Antibody Fv substitutions against a phage excisionase

The starting design is an antibody Fv that sits against the excisionase of an Enterobacteria phage, meeting helices and loops of the target with both of its variable domains. All structures and binding effects described here are computed, and none was measured.

Target sequence: MSRLITLQDWAKEEFGDLAPSERVLKKYAQGKMMAPPAIKVGRYWMIDRNSRFVGTLAEPQLPINANPKLQRIIADGC

Starting design: VH: EVTLKESGPALVKPTQTLTLTCTFSGFSFDERRVAIGWIRQPPGKALEWLANIRRSVYKFYNPSLKNRLTISKDTSKNQVVLTMTNMDPVDTATYYCARNEGFRLDVWGQGTMVTVSS VL: DIQMTQSPSSLSASVGDRVTITCLASEDLDKMVAWYQQKPGKAPKLLIYAASRLQSGVPSRFSGSGSGTDYTLTISSLQPEDFATYYCQQVLFPPPTFGGGTKVEIK

This is the structural model for those sequences.
């Protein structure tokens, strides 16, 4: 069951006392550096409580043996 | 005790592909804030970050080298592999793997010197 | 890419001296900075993270400070084992770039 929480609450769970500032967390949200990514709800950024920091634009890794056409469809539909 | 050790060839010819292996122990790669990264240092020059892998699937490459780099984790071993194609003499450097934990490279391997020449 | 300009590129100092090394970033890092020590022929060793936090096992004579674009590593009383090259690294946004290094030499 997914639950959206604030970036600050998420960061405390993910990083503990190393949690970045709100400004940095917004940069990470805008840069899609969490998987699943944060979404903007009105003026606030919200994120799935179970999201993880991934340090880059989050894209799922496709199976190695996947059909090339299927890989394109999955990547485009995400 | 956390340890990392690089292995690979000491000498590579221009245009060949370099494959480096980082063997690690003393921590789980699946831990929340952990990644393995590769950094290189040409003789007498500054450190240059190359690539990271987090949770076996989340990868990031230095944009200036993105076309030449591949990083992966061997799922059956405590090993991370870096592949760099089309080697050139300017790529001569000591190559390090290091653990990224909590926005810092807290443990480094000893490094392996790779010379690219005919 | 975020650029890190480290100064000085080298300095000479005596045992017991206070040494300061600076890094200037091309944008506000919000204290997302690490500092490393590297001795010849050895791998770098982490000293400071989050601009001012001392890594476990690092002597308390090392300290870090700074905010925004300006960051400083200080060695309060230089010891013989502190002659090395020091690097800053921004860890705010990829690629996590390093400074050019500061070599601390014996006078």
């Amino acid at each position: 069951m997914s639950r959206l929480i604030t970036l600050q609450d998420w960061a405390k769970e993910e990083f503990g006392d190393l949690a970045p500032s709100e400004r940095v967390l917004k940069k990470y949200a805008q840069g899609k550096m969490m998987a699943p990514p944060a979404i903007k709800v009105g003026r606030y950024w919200m994120i799935d409580r179970n999201s993880r920091f991934v340090g880059t634009l989050a894209e799922p890794q496709l199976p190695i043996n996947a059909n090339p056409k299927l890989q394109r469809i999955i990547a485009d539909g995400c | 005790e956390v340890t990392l050790k690089e292995s690979g060839p000491a000498l590579v010819k221009p245009t060949q592909t370099l494959t480096l292996t980082c063997t690690f122990s003393g921590f789980s790669f699946d831990e929340r804030r952990v990644a393995i990264g590769w950094i290189r240092q040409p003789p007498g020059k500054a450190l240059e970050w190359l690539a990271n892998i987090r949770r076996s699937v989340y990868k990031f490459y230095n944009p200036s080298l993105k076309n030449r780099l591949t990083i992966s984790k061997d799922t059956s071993k405590n090993q991370v592999v870096l592949t760099m194609t089309n080697m050139d003499p300017v790529d001569t450097a000591t190559y390090y793997c290091a653990r990224n934990e909590g926005f810092r490279l807290d443990v480094w391997g000893q490094g392996t010197m790779v010379t690219v020449s005919s | 890419d975020i650029q890190m300009t480290q100064s000085p590129s080298s300095l000479s100092a005596s045992v017991g001296d206070r040494v300061t090394i600076t890094c200037l970033a091309s944008e506000d890092l919000d204290k997302m900075v690490a500092w490393y020590q590297q001795k010849p022929g050895k791998a770098p060793k982490l000293l400071i993270y989050a601009a001012s936090r001392l890594q476990s096992g690092v002597p308390s004579r090392f300290s870090g400070s700074g905010s925004g674009t300006d960051y400083t590593l200080t060695i309060s009383s230089l010891q013989p084992e502190d002659f090395a090259t020091y690097y800053c690294q921004q860890v705010l946004f990829p690629p996590p770039t390093f400074g050019g290094g500061t070599k601390v030499e014996i006078k």

Binder residues carry H: or L: for the heavy or light chain, and residues without a prefix belong to the target. Numbering runs sequentially along each chain and follows no antibody scheme.

The heavy chain covers E14, F15 and much of the loop from R52 to T56, with CDR-H3 reaching across to P20 and Y28. The light chain lies along the stretch from D17 to M33, forming salt bridges from L:D28 to R23 and from L:R53 to D17. Each mutant is made from the best design so far and compared with it.

H:F103V shrinks a CDR-H3 phenylalanine that nestles among F15, P20, Y28 and F53. The mutant ranks far lower than the starting design and is dropped. It cannot be placed reliably on the target, so the valine's contacts are unknown. A short, branched side chain probably cannot fill the largely aromatic site that the ring occupies.

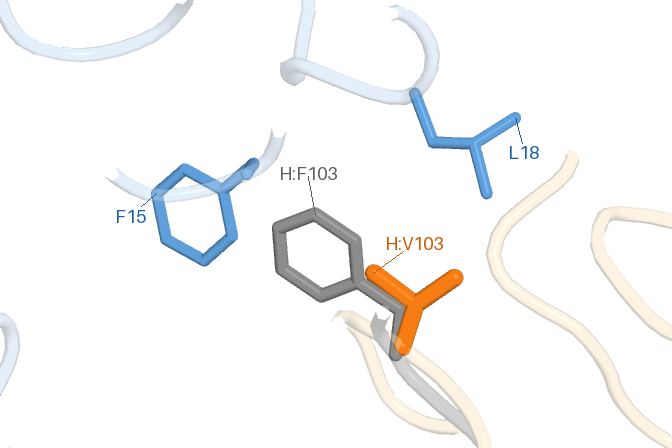
H:F103V near F15 and L18, with the old binder laid onto the new pose, the old side chain gray, the new one orange and target residues blue. Only one of the repeated predictions is pictured each time, with dashes for its possible hydrogen bonds; the discussion ignores those that don't recur across predictions.

H:V57S puts a hydroxyl at a CDR-H2 position that only grazes Q61. The ranking is about the same, and valine stays. The serine makes a hydrogen bond from its backbone to Q61 and another to the backbone of A75, while contacts around R52 rearrange. Such peripheral bonds may do little more than replace bonds to water.

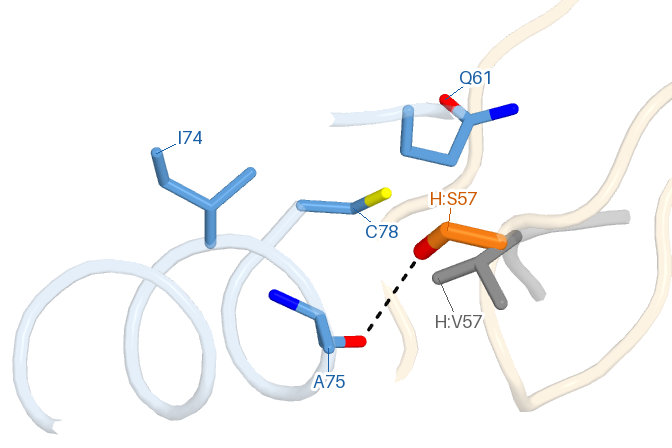
H:V57S with target residues Q61, I74, A75 and C78.

H:R32K/H:F60T/L:P96Y alters three loops. In CDR-H1, H:R32 forms a salt bridge with E14 but also lies against the like-charged R52. H:F60 in CDR-H2 rests on T56, and L:P96 in CDR-L3 has no lasting target contact. This mutant ranks higher and becomes the best design so far. H:K32 hydrogen-bonds to the E13 backbone, H:T60 skims V54, G55 and T56, and L:Y96 brushes M33 and G55. Less repulsion near R52 or a better fit along the T56 loop could contribute, but the three effects cannot be separated here.

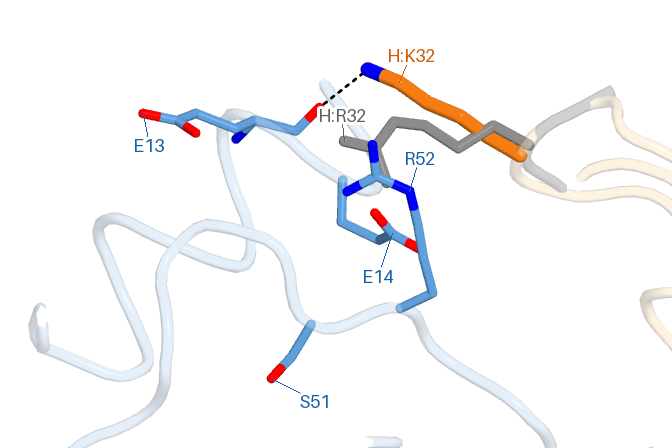
H:R32K with target residues E13, E14, S51 and R52.

H:G102T adds a side chain in CDR-H3, where glycine hardly reaches L18. It ranks higher and is carried forward. The threonine packs against L18, which suggests that it fills space left empty beside a hydrophobic residue. It may also restrain the loop that carries H:F103.

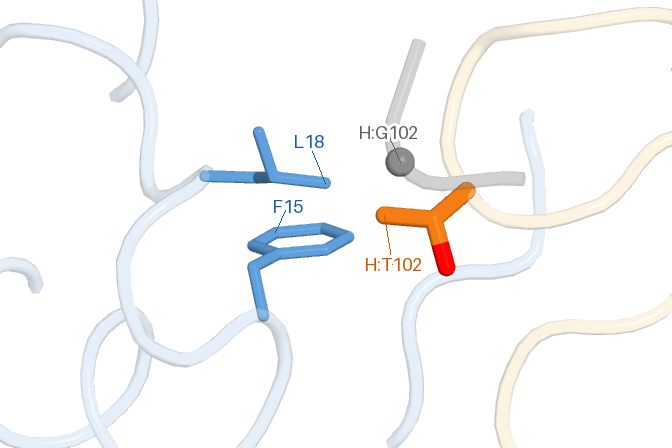
H:G102T with target residues F15 and L18.

H:K32R/H:R55G/H:T60V replaces a lysine touching E13 and E14, a CDR-H2 arginine lying against R52, and a threonine now resting on T56. The mutant comes out roughly level and is not kept. H:R32 forms a salt bridge with D76 and sits against R52, H:G55 has no steady partner, and H:V60 still meets T56. Removing one positive charge near R52 while bringing another close may even out.

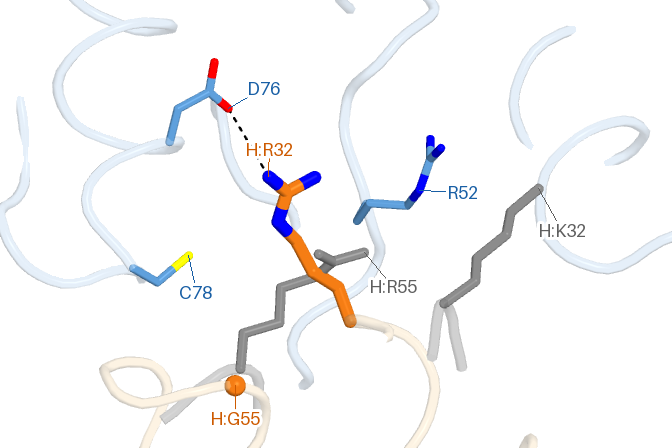
H:K32R/H:R55G near R52, D76 and C78, with the old binder laid onto the new pose.

H:R33A trims a CDR-H1 arginine that hydrogen-bonds to the E14 backbone and leans on F15. It ranks slightly higher, so alanine joins the best design so far. H:A33 keeps the F15 contact, while H:F103 regains contact with Y28 and L:M32 picks up V24. The hydrogen bond appears dispensable, and a smaller residue may let the surrounding hydrophobic surfaces settle together.

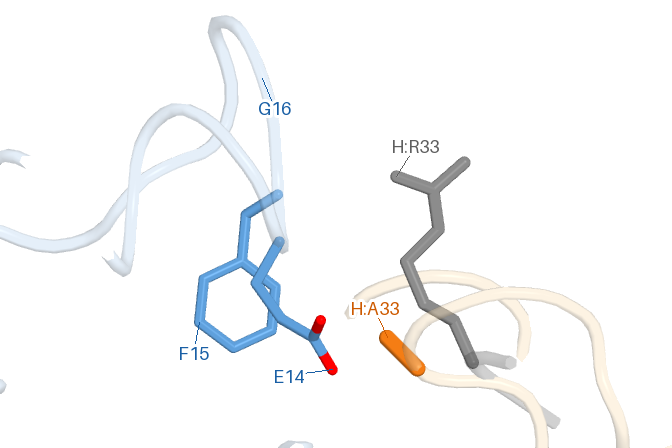
H:R33A with target residues E14, F15 and G16.

In H:E101Y/L:V33L/L:L92V, only the CDR-L3 leucine starts with steady target contacts, packing against V24 and K27 and bonding through its backbone to Y28. The ranking hardly moves, and none of the three is retained. H:Y101 and L:L33 stay off the target, while L:V92 keeps V24 and the Y28 bond but loses K27. New CDR-H2 contacts with Q61 may offset losses at E13, D17 and M33.

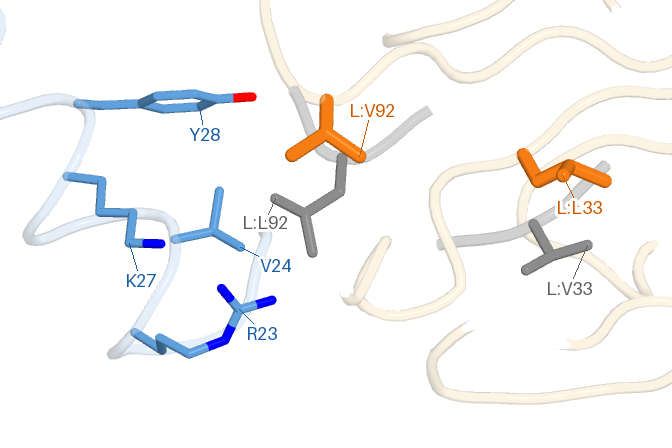
L:L92V/L:V33L with target residues R23, V24, K27 and Y28.

H:A33I/H:T102E/L:R53K changes three residues around F15 and L18. H:A33 touches F15, H:T102 touches both, and L:R53 in CDR-L2 lies on L18 while holding D17 by a salt bridge and a hydrogen bond to its backbone. The combination ranks lower and is discarded. H:I33 meets E14 and F15, but H:E102 and L:K53 keep only L18. Losing the hold on D17 and placing a carboxylate by a hydrophobic patch are both plausible costs, though neither is tested alone.

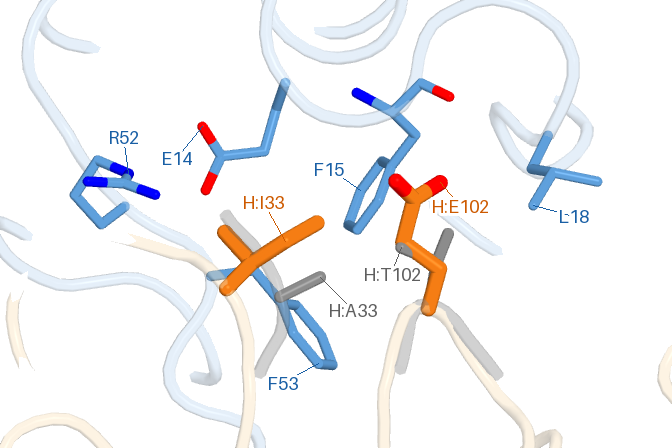
H:A33I/H:T102E with target residues E14, F15, L18, R52 and F53.

H:S56K lengthens a CDR-H2 residue that has no regular partner on the target. It ranks on a par with the best design so far, which keeps its serine. The lysine reaches G77, and its neighbours also meet the target's C-terminal end, while H:K32 leaves E13 and E14. A chain end is often mobile, so contacts there may be worth little.

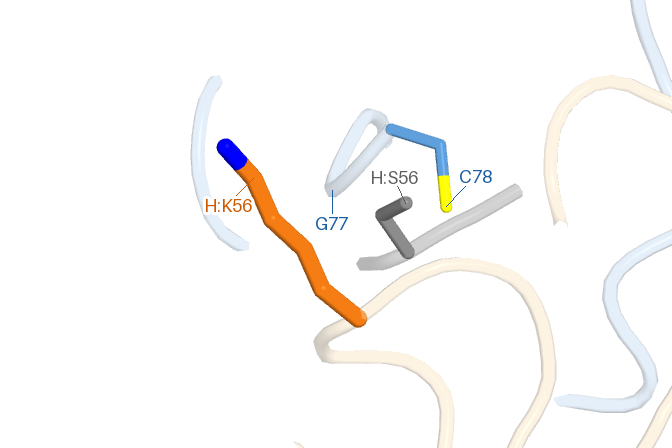
H:S56K with target residues G77 and C78.

H:K32W/H:K59W/L:Y49K exchanges charged and aromatic residues. H:K32 bonds to the E13 backbone and touches E14 and R52, H:K59 grazes T56 and A58, and the framework residue L:Y49 covers L18. Ranking slightly lower, the mutant is set aside. H:W32 lies on R52 and V54, and H:W59 bonds through its backbone to T56, but L:K49 makes no lasting contact. Lost packing on L18, F15 and F53 may just outweigh the additions.

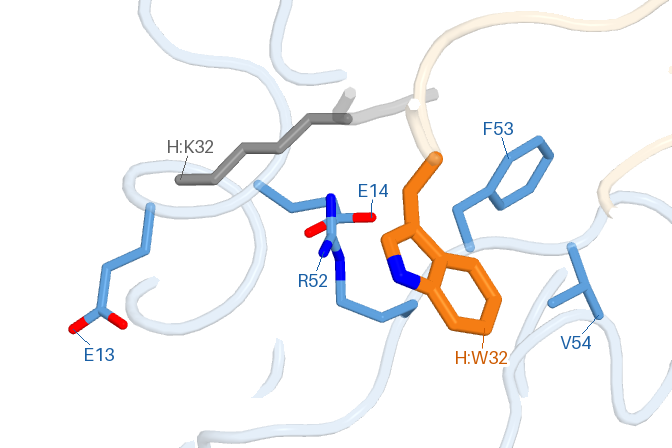
H:K32W with target residues E13, E14, R52, F53 and V54.

H:K32R on its own restores the original arginine in place of the lysine that contacts E13, E14 and R52. There is no clear change in rank, and lysine stays. The arginine forms a salt bridge with E14 but brings its charge close to R52, two effects that may cancel. This suggests that the earlier gain from H:R32K/H:F60T/L:P96Y owes more to one or both of the other substitutions, although the surrounding sequence has since changed.

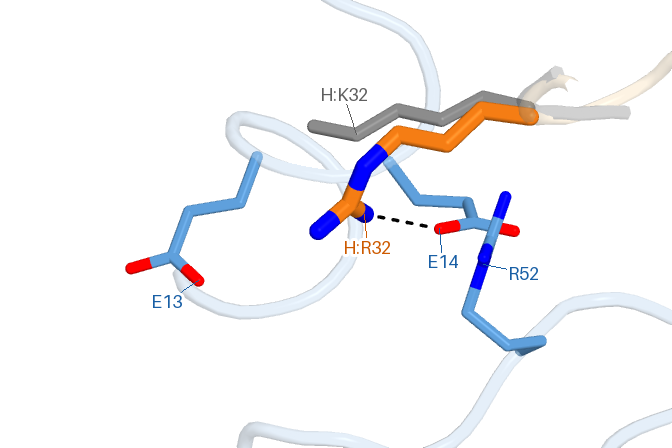
H:K32R with target residues E13, E14 and R52.

L:D30Y replaces a CDR-L1 aspartate that hydrogen-bonds to both the side chain and backbone of S21 and also touches V24. This mutant ranks lower, so aspartate remains. The tyrosine lies along R23, V24 and K27 without the S21 bonds, and L:D28 loses its backbone bond to R23. S21 sits just before a helix, where a small hydrogen-bond acceptor often fits well, and the ring's packing apparently does not make up for that.

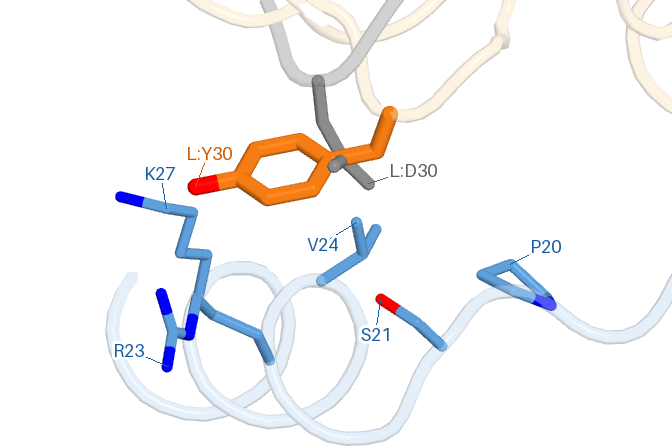
L:D30Y with target residues P20, S21, R23, V24 and K27.

H:T102L puts a larger, nonpolar side chain where threonine contacts F15 and L18. The two designs rank about equally, and threonine is retained. Leucine touches the same pair, while CDR-H1 loses contacts with E13, E14 and F15 and others appear at T56 and L57. The advantage over glycine therefore seems to come from having a side chain to pack, with no particular need for a hydroxyl.

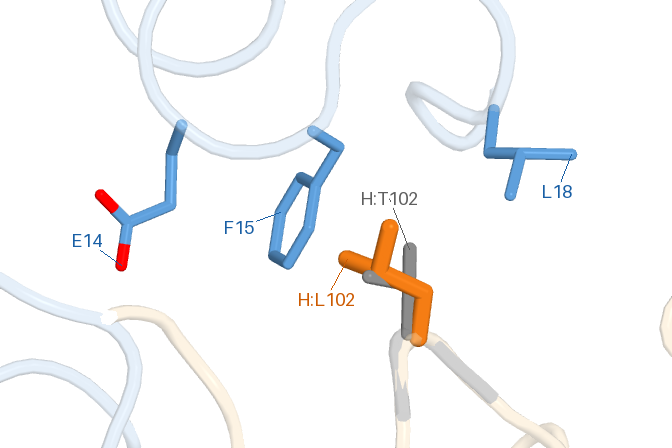
H:T102L with target residues E14, F15 and L18.

H:V57M/L:F93H/L:P94Y changes a valine that now has no steady contact, along with two CDR-L3 residues. L:F93 packs against K27, Y28 and M33, and L:P94 against M33. The result ranks lower and is not adopted. H:M57 reaches P60, L:H93 keeps K27 and M33 but loses Y28, and L:Y94 touches M33 and T56. H:F103 also loses Y28, so poorer coverage of that ring may be the cost, perhaps with a change in loop shape once proline is gone. No single substitution can be blamed.

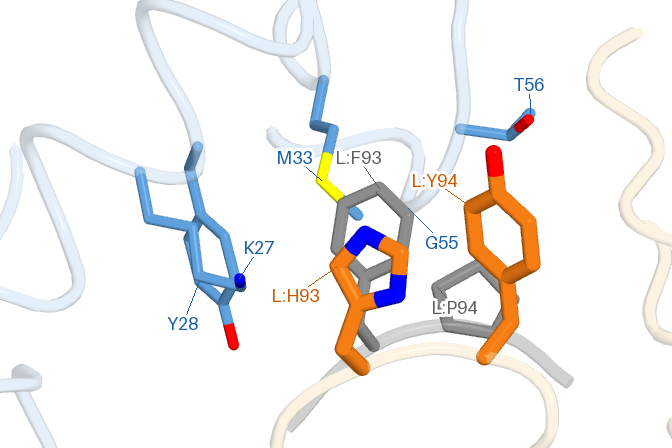
L:F93H/L:P94Y with target residues K27, Y28, M33, G55 and T56.

The best design overall carries H:R32K/H:R33A/H:F60T/H:G102T/L:P96Y. It ranks far higher than the starting design, and its interface is predicted with moderate confidence.

Final design: VH: EVTLKESGPALVKPTQTLTLTCTFSGFSFDEKAVAIGWIRQPPGKALEWLANIRRSVYKTYNPSLKNRLTISKDTSKNQVVLTMTNMDPVDTATYYCARNETFRLDVWGQGTMVTVSS VL: DIQMTQSPSSLSASVGDRVTITCLASEDLDKMVAWYQQKPGKAPKLLIYAASRLQSGVPSRFSGSGSGTDYTLTISSLQPEDFATYYCQQVLFPPYTFGGGTKVEIK

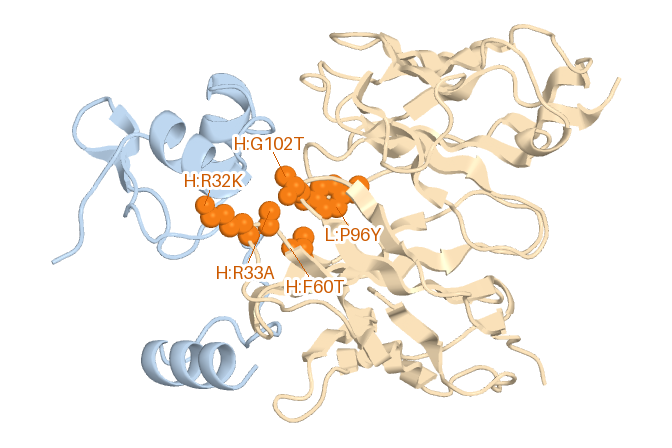
The whole final complex, with the target pale blue, the binder pale orange and side chains that differ from the start as orange spheres.

Against this target, the predictions favor a binder that covers the hydrophobic surface formed by F15, L18, P20, Y28 and F53. The aromatic ring of H:F103 appears central. Beside it, position H:102 does well with an uncharged side chain that can pack, such as threonine or leucine, and at H:33 a small alanine against F15 is slightly preferred to arginine. On the polar rim, the predictions favor the short aspartate at L:30 bonded to S21. Evidence from combined substitutions, which is less certain, supports keeping L:R53 on D17, L:Y49 on L18, and L:F93 and L:P94 around Y28 and M33. H:T60 and L:Y96 belong to a favorable combination, but their separate worth is unknown, and H:32 accepts either lysine or arginine.

The predictions argue against shrinking H:F103 or trading the S21 hydrogen bonds for bulk, and more tentatively against putting charged residues at H:102 or L:49 beside L18. Extra CDR-H2 contacts with Q61 or the target's C-terminal end bring no clear gain in predicted binding.